# A nanobody against a Hemerythrin-like domain-containing protein

The target was a Hemerythrin-like domain-containing protein from an unclassified Microbulbifer.

Target sequence: MDQDIKSQLRIIFRKSEEVFGAENSLGTPDLLPFCNSILELYKAASDMHMEFEEAFIEDFDIHKECTWELAQVCMYHLRLPKYKTHLEKRLKEARSAPDWRAIPVIEHILNAYEDPWKDKEMFYDTNS

Starting nanobody: EVQLVESGGGLVQAGGSLRLSCVASGIIISDHIMAWYRQPPGNERDWVATIIEDSTFYADSVKGRFTVSRDNAKNTLYLQMNSLEPEDTATYYCWDALNSIWGQGTLVTVSS

Predicted starting complex, target first:
Amino acid sequence: MDQDIKSQLRIIFRKSEEVFGAENSLGTPDLLPFCNSILELYKAASDMHMEFEEAFIEDFDIHKECTWELAQVCMYHLRLPKYKTHLEKRLKEARSAPDWRAIPVIEHILNAYEDPWKDKEMFYDTNS
Amino acid sequence: EVQLVESGGGLVQAGGSLRLSCVASGIIISDHIMAWYRQPPGNERDWVATIIEDSTFYADSVKGRFTVSRDNAKNTLYLQMNSLEPEDTATYYCWDALNSIWGQGTLVTVSS
């Protein structure tokens, strides 16, 4: 059961990276259908929320298939608490190393947990 | 305007089969992540199946019995449901991830 959820999330992550990285990409709006898919799965799988936490954590540490932009917009909605705590730990480690490339990536994702989320307009155009 | 219209629901005996259709307008479904969800009477909406490009994914409860597919020429998403059980009784919804749009749903009733 949890294998299907994590496997589907990894496919969504990989497909989102392909679309976002394509030469003809429209940028962050191209990530919204992938975010929407994750959100609907999360709502439908109310007893599997730990698998979502694990998928995002494993991706950050191991697979590196999810772009930080997708992670950011997903966390704006989901606000996964274990993922947040994990990223805070990784931020401390990155600052101590230091790992100058990792620090802004982690900070951008963590910023989506804040109210207001300052990068929201990059994903959600309000003048359509 | 994006619109999704499901059809093919009805009353069927346990062990039977149905094929649901979702005709899309305002989008080209081959370019989109599409899914089927269902809502049993008095319960929350459950995920059934997703199609991303050529990849298909199923909830454990329907794996091996249901098949999601699409006919790009007809701009139509299908759900083939075999070996139906009373627990499959639900309103079935087609969903488009890009616009986060639902169809109106089609009722499937599986009798004992």

Nothing here was measured in a laboratory: the structures and the effects on binding are all computed predictions.

## CDR2 and CDR1: positions 57, 33 and 52

The first candidate carried F to Y at position 57, counting straight along the chain rather than by an antibody scheme. Predicted affinity for the target: much worse. F57 sits in CDR2 of the binder, and in the starting design its ring lay against Q8 and I11 of the target. With Y57 the model could not settle on a reliable placement, so there were no new contacts to read. Tyrosine is phenylalanine plus a hydroxyl, and my inference is that this added polar group was unwelcome beside a greasy residue like I11. The starting design remained the best design so far, with F57 in place.

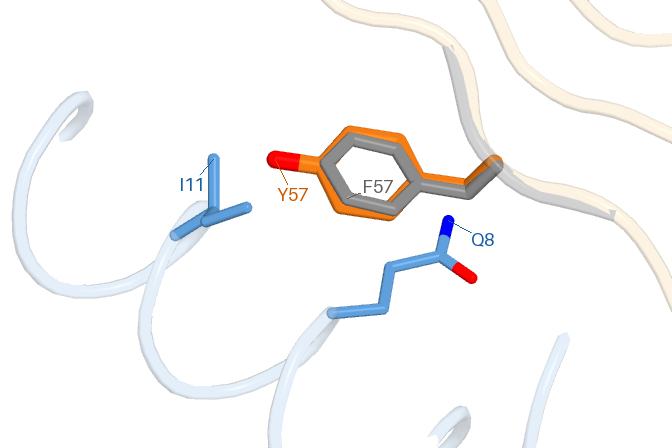
F57Y laid onto the earlier design's pose, with the old side chain in gray, the new one in orange, and the target's Q8 and I11 in blue. Here and below, any dashes link polar atoms that lie close in one sampled model; the text goes by what most predictions agree on, which may be fewer bonds.

Next came I to M at position 33, in CDR1. Compared with the best design so far, it was predicted to reduce affinity for the target by a large margin. I33 had rested on the target's F34, one hydrophobic side chain against another. Methionine is hydrophobic too, only longer and more flexible, yet the model found no dependable pose for this candidate. The old contact doesn't explain so large a loss, and I would rather say so than invent a reason. I33 stayed.

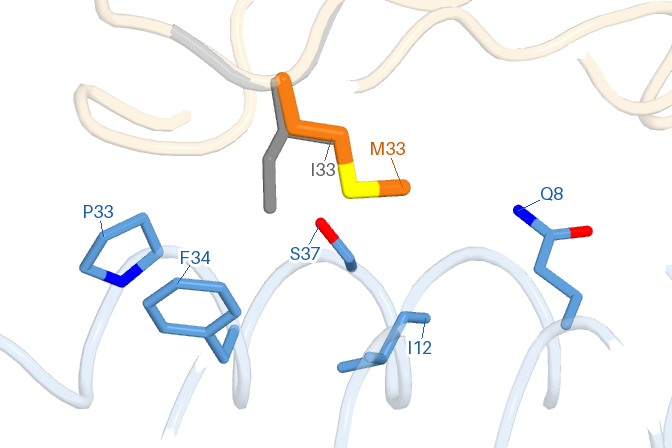
I33M laid onto the earlier design's pose, with the target's Q8, I12, P33, F34 and S37.

The third candidate combined two mutations, I to Y at position 52 in CDR2 and S to N at position 100 in CDR3. Together they compromised predicted affinity for the target, and heavily. Before the change, I52 made only light contact with I11 and I12 of the target, and S100 only grazed N36. Afterwards the pose was too uncertain to say where either new side chain went. Both replacements were larger and more polar than what they replaced, which may have been hard to accommodate. But they arrived together, so this candidate couldn't tell us which one did the harm. Neither was kept.

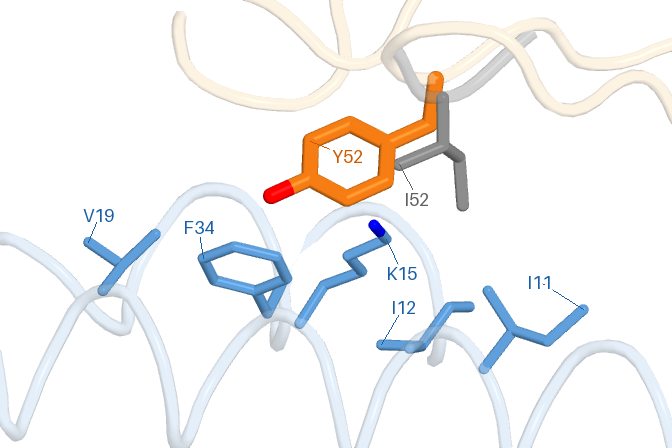
I52Y laid onto the earlier design's pose, with the target's I11, I12, K15, V19 and F34.

## Across CDR2 and CDR3: positions 58, 99, 57, 100, 33 and 52

We then tried Y to S at position 58, in CDR2, together with N to T at position 99, in CDR3. Binding to the target rose, per the model, by a clear step. Neither original side chain had held a lasting contact with the target. S58 now came just within reach of the target's D4, while T99 still touched nothing consistently. The visible differences were elsewhere on the binder: E44 formed a hydrogen bond to the target's S46, I52 settled against K15, and S100 formed a hydrogen bond to N36. In exchange, D60 let go of M1. Swapping tyrosine for serine removed a good deal of bulk, and perhaps that helped its neighbors settle, but the contacts don't prove it, and the pair can't be separated. Both mutations were carried forward in the new best design so far.

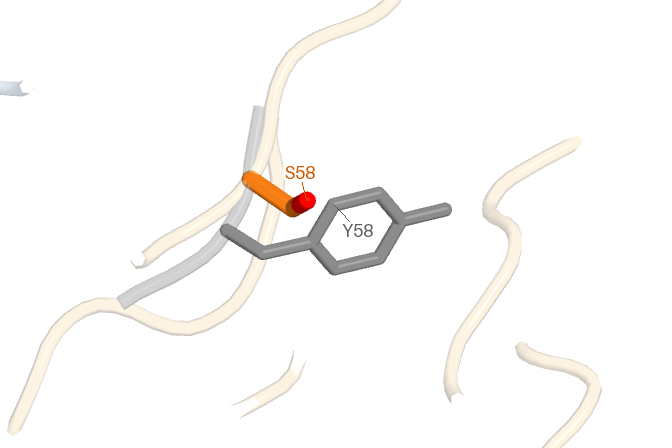
Y58S in close-up, with no target residue near enough to be drawn.

On that background, the next candidate paired F to N at position 57 with S to L at position 100. Predicted affinity for the target: much worse. F57 had been lying against the target's Q8 and I11, and S100 had its hydrogen bond to N36. The model gave no trustworthy pose for the double mutant. Asparagine gives up the aromatic ring for a small polar group, and leucine can't make the hydrogen bond that serine made, so either change could plausibly have hurt. Which one mattered more, this candidate couldn't say. Both positions kept their earlier residues.

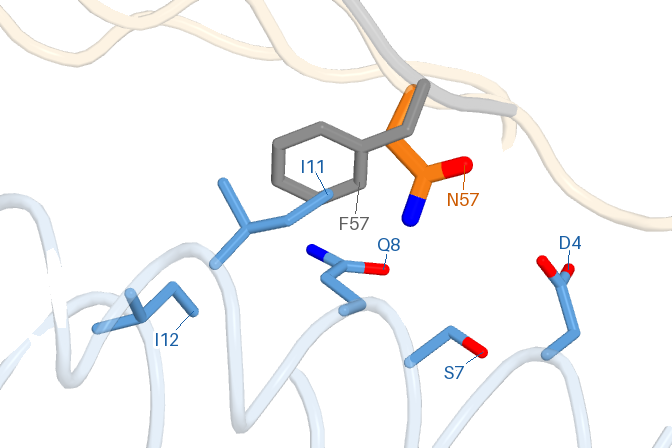
F57N laid onto the earlier design's pose, with the target's D4, S7, Q8, I11 and I12.

Then two familiar mutations came back as a pair: I to M at position 33 and I to Y at position 52. Compared with the best design so far, the pair was predicted to enhance affinity for the target, again by a clear step. The whole binder shifted in its pose. I33 had been resting on P33 and F34 of the target; M33 now lay against Q8, I11 and I12. I52 had been against K15; Y52 now sat on I11. Around them, T50 closed in on Q8, and F57 reached D4 and S7 as well.

There were losses too. E44 gave up its hydrogen bond to S46, and W47 its contact with L41. The binder's D60 also moved away from the target's D4, which was probably no loss, since like charges repel. My inference is that a long, flexible, hydrophobic methionine suited the isoleucines it now faced. Still, M33 had failed alone on the starting design, and Y52 had failed there alongside N100, so credit belongs to the pair in this context and to neither mutation by itself. Both were carried forward.

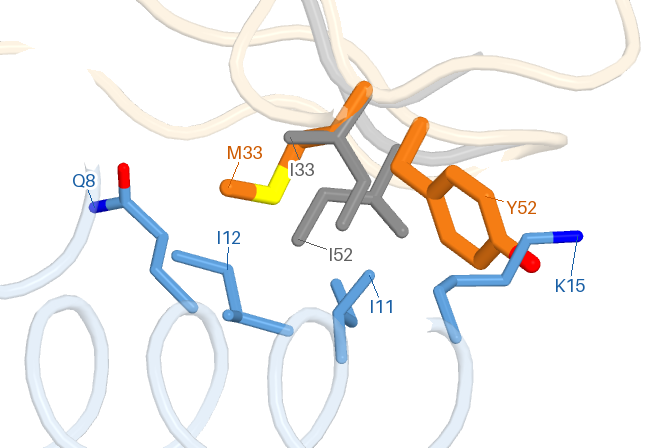
I33M and I52Y, with the old binder laid onto the new pose and the target's Q8, I11, I12 and K15.

## CDR3 at position 95, CDR2 at position 57

The next candidate had W to H at position 95, at the start of CDR3. The mutation boosted predicted affinity for the target, and by a large margin. W95 had been lying against S37 and E40 of the target. H95 kept S37 and let go of E40. Meanwhile W47, in the framework, regained its contact with L41 and formed a hydrogen bond, backbone to backbone, with A44. Histidine is smaller and more polar than tryptophan, and I'd infer that it fitted better beside a small polar serine, leaving W47 free to sit closer. Because this was a single mutation, the predicted gain can be put down to it. H95 joined the best design so far.

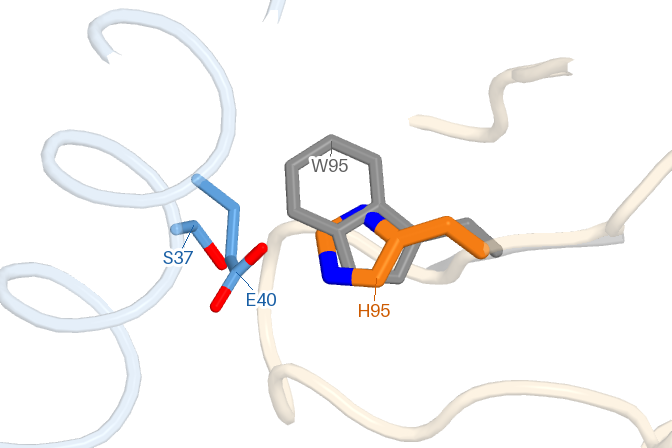
W95H in close-up, with the target's S37 and E40.

Back at position 57, we tried F to L. Binding to the target dropped, per the model, and dropped a long way. By now F57 was touching D4, S7, Q8 and I11 of the target, a wider footprint than it had at the start. With L57 the model lost confidence in the pose altogether. Leucine is hydrophobic, so greasiness alone evidently wasn't enough; the likely missing piece is the flat aromatic ring. F57 stayed.

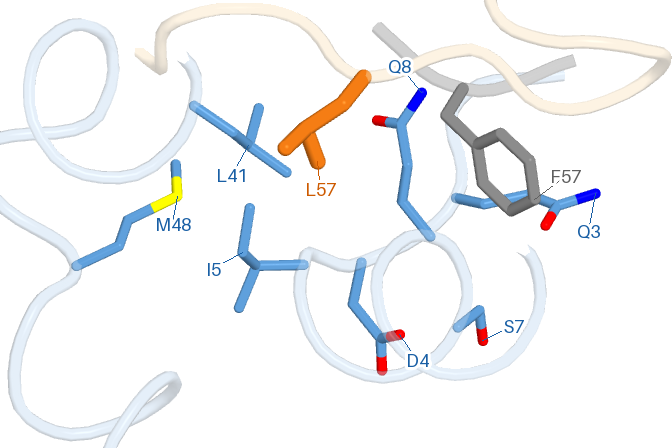
F57L in close-up, with the target's Q3, D4, I5, S7, Q8, L41 and M48.

## CDR3 beside the target's P33 and S37

At position 100 in CDR3, the next mutation was S to T. Predicted affinity for the target: much worse. S100 had been sitting on the target's P33, and T100 sat there too. What disappeared was a neighbor's contact, that of H95 with S37. Threonine is serine with one extra methyl group, so my inference is that the space here was tight enough for even that much bulk to disturb the loop. Serine was retained.

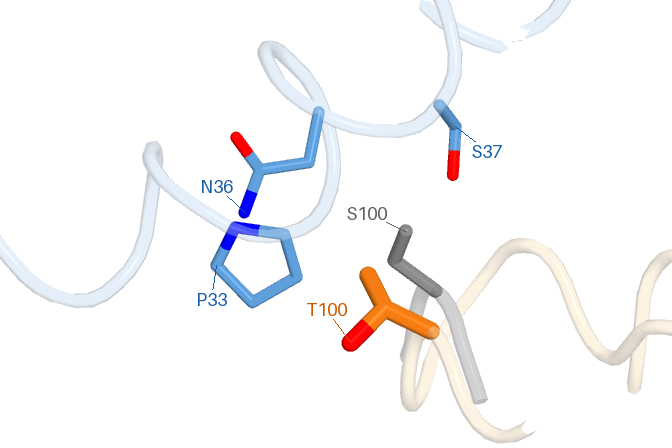
S100T in close-up, with the target's P33, N36 and S37.

The following candidate paired M to F at position 33 with A to L at position 97, in CDR3. Compared with the best design so far, it was predicted to reduce affinity for the target severely. M33 had been covering Q8, I11 and I12, and A97 had been holding S37 through a hydrogen bond from its own backbone. In the double mutant no reliable arrangement emerged. A stiff phenylalanine ring may not follow the surface as a flexible methionine does, but with two changes at once that was only a suspicion. Neither was kept.

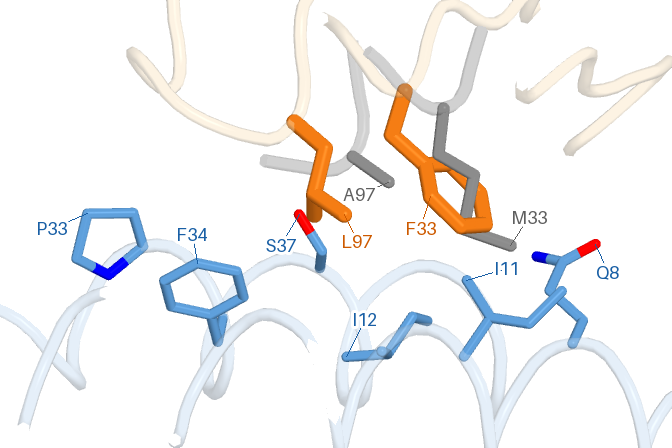
M33F and A97L in close-up, with the target's Q8, I11, I12, P33, F34 and S37.

So A to L at position 97 was tested by itself. The mutation spared predicted affinity for the target, leaving it about the same. L97 kept the backbone hydrogen bond to S37 and laid its side chain against that residue as well. That extra contact bought no predicted gain, perhaps because a greasy side chain has little to win from a polar serine. It also shed light on the previous candidate: since L97 was harmless alone, suspicion fell on F33, or on the two in combination. With no improvement, A97 stayed.

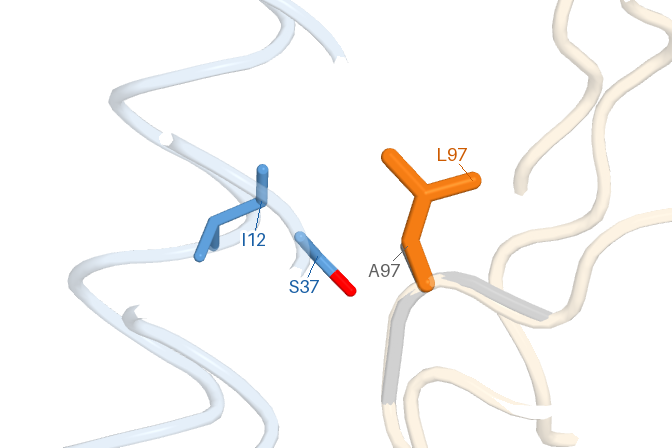
A97L in close-up, with the target's I12 and S37.

We returned to position 100 with S to N, this time alone. Binding to the target dropped, per the model, by a large amount. N100 left P33 and lay against N36 instead. Other contacts went with it: K63 lost its salt bridge with the target's D4, and H95 lost S37. F57 picked up Q3, which didn't make up for them. Asparagine is bulkier than serine, and I'd infer that its size pushed the loop out of place, as threonine's may have done. S100 was kept.

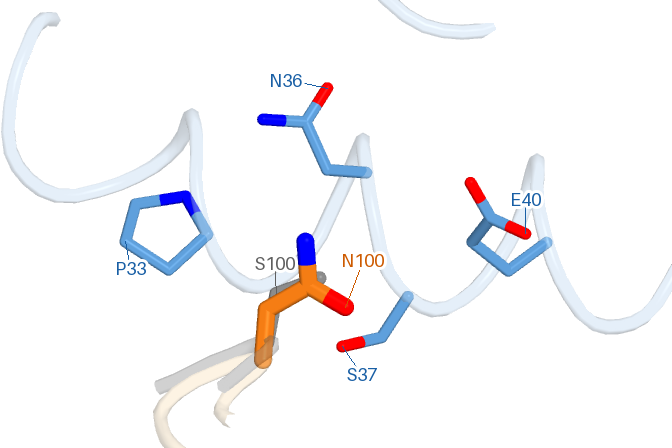
S100N in close-up, with the target's P33, N36, S37 and E40.

Another pair followed, T to H at position 50 in CDR2 and S to Y at position 100. Predicted affinity for the target: much worse. T50 had been both touching Q8 and hydrogen-bonded to it, and S100 had been resting on P33. No firm pose came back for the double mutant. Both new side chains were far larger than the old ones, so crowding is a fair guess, though the blame couldn't be divided between them. Both mutations were dropped.

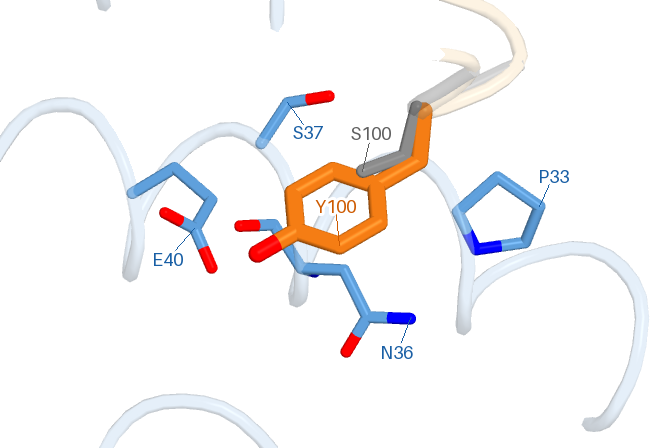
S100Y laid onto the earlier design's pose, with the target's P33, N36, S37 and E40.

## The edge near D4, and CDR1 against the helix

Position 58 came up again, now with S to N. Compared with the best design so far, this was predicted to preserve affinity for the target. S58 had formed a hydrogen bond to D4 through its backbone; N58 came no closer than a light brush with the same residue. Losing that bond cost nothing noticeable, which suggests it carried little weight. Serine stayed, as asparagine offered no advantage.

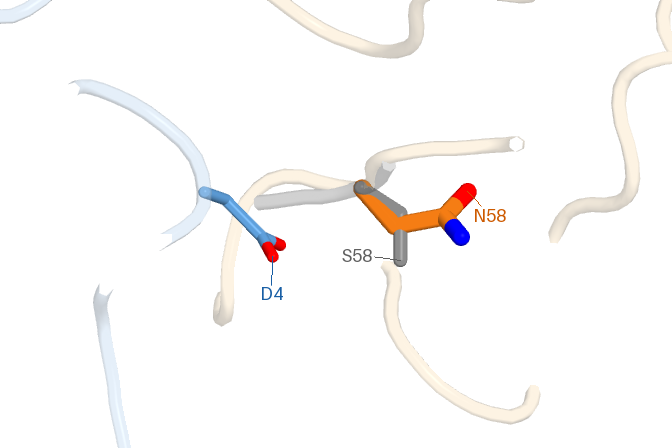
S58N in close-up, with the target's D4.

The next candidate joined M to Q at position 33 with S to Y at position 100. The two together compromised predicted affinity for the target, once more by a wide margin. M33 had lain across Q8, I11 and I12, and S100 against P33. The model couldn't place the variant with any certainty. Glutamine is about as long as methionine but polar, a poor match for two isoleucines, while tyrosine brought a lot of bulk to position 100. Either could have been responsible. M33 and S100 both remained.

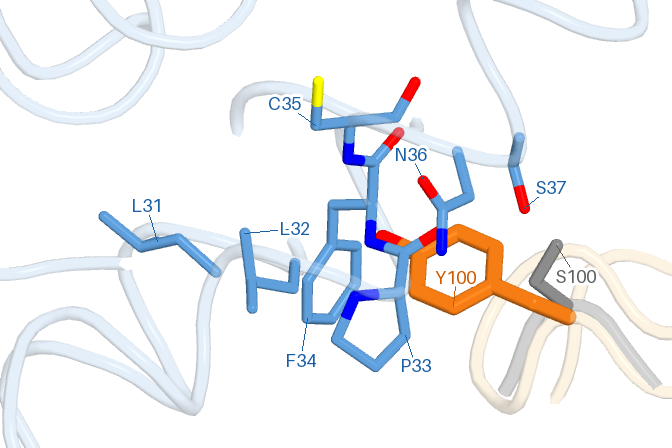
S100Y laid onto the earlier design's pose, with the target's L31, L32, P33, F34, C35, N36 and S37.

## CDR3 at positions 97 and 98, CDR1 at position 31

In CDR3 we then tried A to D at position 97 along with L to I at position 98. Binding to the target dropped sharply, per the model. Oddly, the contacts looked just as before: D97 kept the backbone hydrogen bond to S37, and I98 still lay against K15 and F34, as L98 had. So the contacts don't account for the loss, and the pair leaves open which mutation caused it. A97 and L98 were retained.

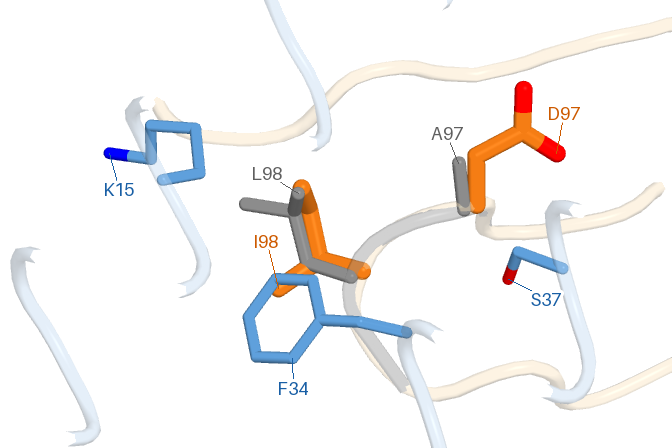
L98I and A97D in close-up, with the target's K15, F34 and S37.

The next candidate carried D to N at position 31, in CDR1. Predicted affinity for the target: much worse. D31 had only skimmed the target's K15, and N31 did the same. What changed was the charge: asparagine is close to aspartate in size but neutral, so a likely reason is the loss of attraction to a positively charged lysine. D31 stayed.

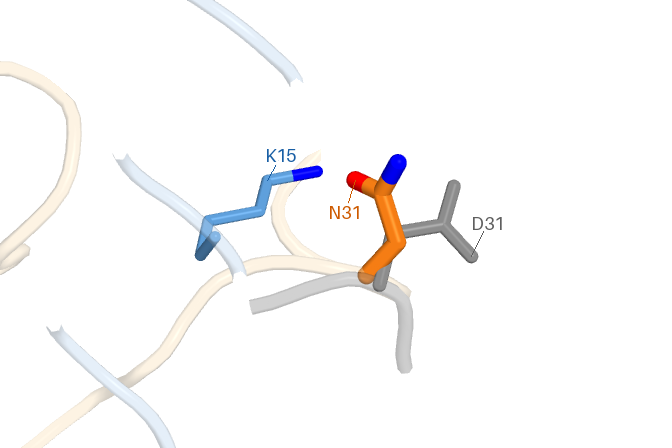
D31N in close-up, with the target's K15.

## The final design

That was the last candidate. The overall best was the one that had gained H95, and it carried M33, Y52, S58, H95 and T99 relative to the start. It was predicted to bind far better than the starting nanobody, though whether it binds at all remains unknown.

Final sequence: EVQLVESGGGLVQAGGSLRLSCVASGIIISDHMMAWYRQPPGNERDWVATIYEDSTFSADSVKGRFTVSRDNAKNTLYLQMNSLEPEDTATYYCHDALTSIWGQGTLVTVSS

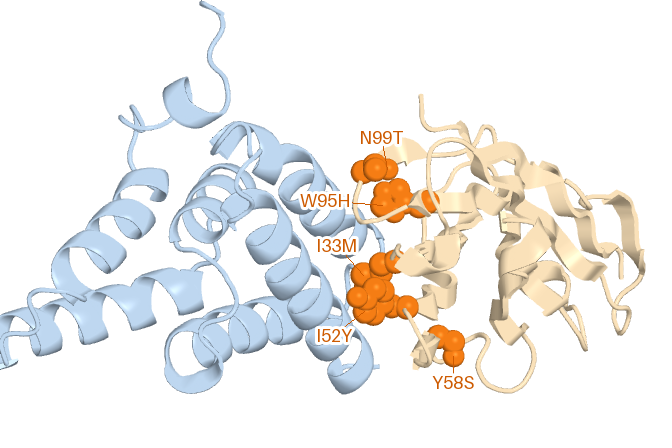
The whole final complex, with the target in pale blue, the binder in pale orange, and the side chains that differ from the start as orange spheres.

## What this target wants from a binder

The predictions favored a hydrophobic, aromatic anchor in CDR2, reaching the target's D4, S7, Q8 and I11. Phenylalanine at position 57 filled that role. Tyrosine and leucine each failed there alone, and asparagine failed in a pair, so both the ring and its lack of a hydroxyl seemed to matter.

Beside it, the target's I11 and I12 favored a flexible hydrophobic side chain at position 33, with tyrosine at 52 as its partner. Methionine worked in that setting but not alone on the starting design, so the two are best considered together. Phenylalanine and glutamine at 33 both appeared in failed pairs; the case against phenylalanine is the stronger, because its partner proved harmless alone.

In CDR3, the predictions favored small and modestly polar. Histidine beat tryptophan at position 95, next to S37. Serine at position 100, by P33, was the strictest case: threonine and asparagine each failed alone, and leucine and tyrosine appeared only in failed pairs. Added bulk there is best avoided.

Charge counted too. A negative residue at position 31, near K15, looked worth keeping, and so did K63, whose salt bridge with D4 was present in the final design, though K63 itself was never varied. An acid at position 97 is a doubtful choice, since it was tried only alongside a change at 98.

Some positions were forgiving. Position 97 accepted alanine or leucine, and position 58 serine or asparagine, with little predicted difference. They are reasonable places to make changes for other reasons, while 57, 95 and 100 are better left as they are.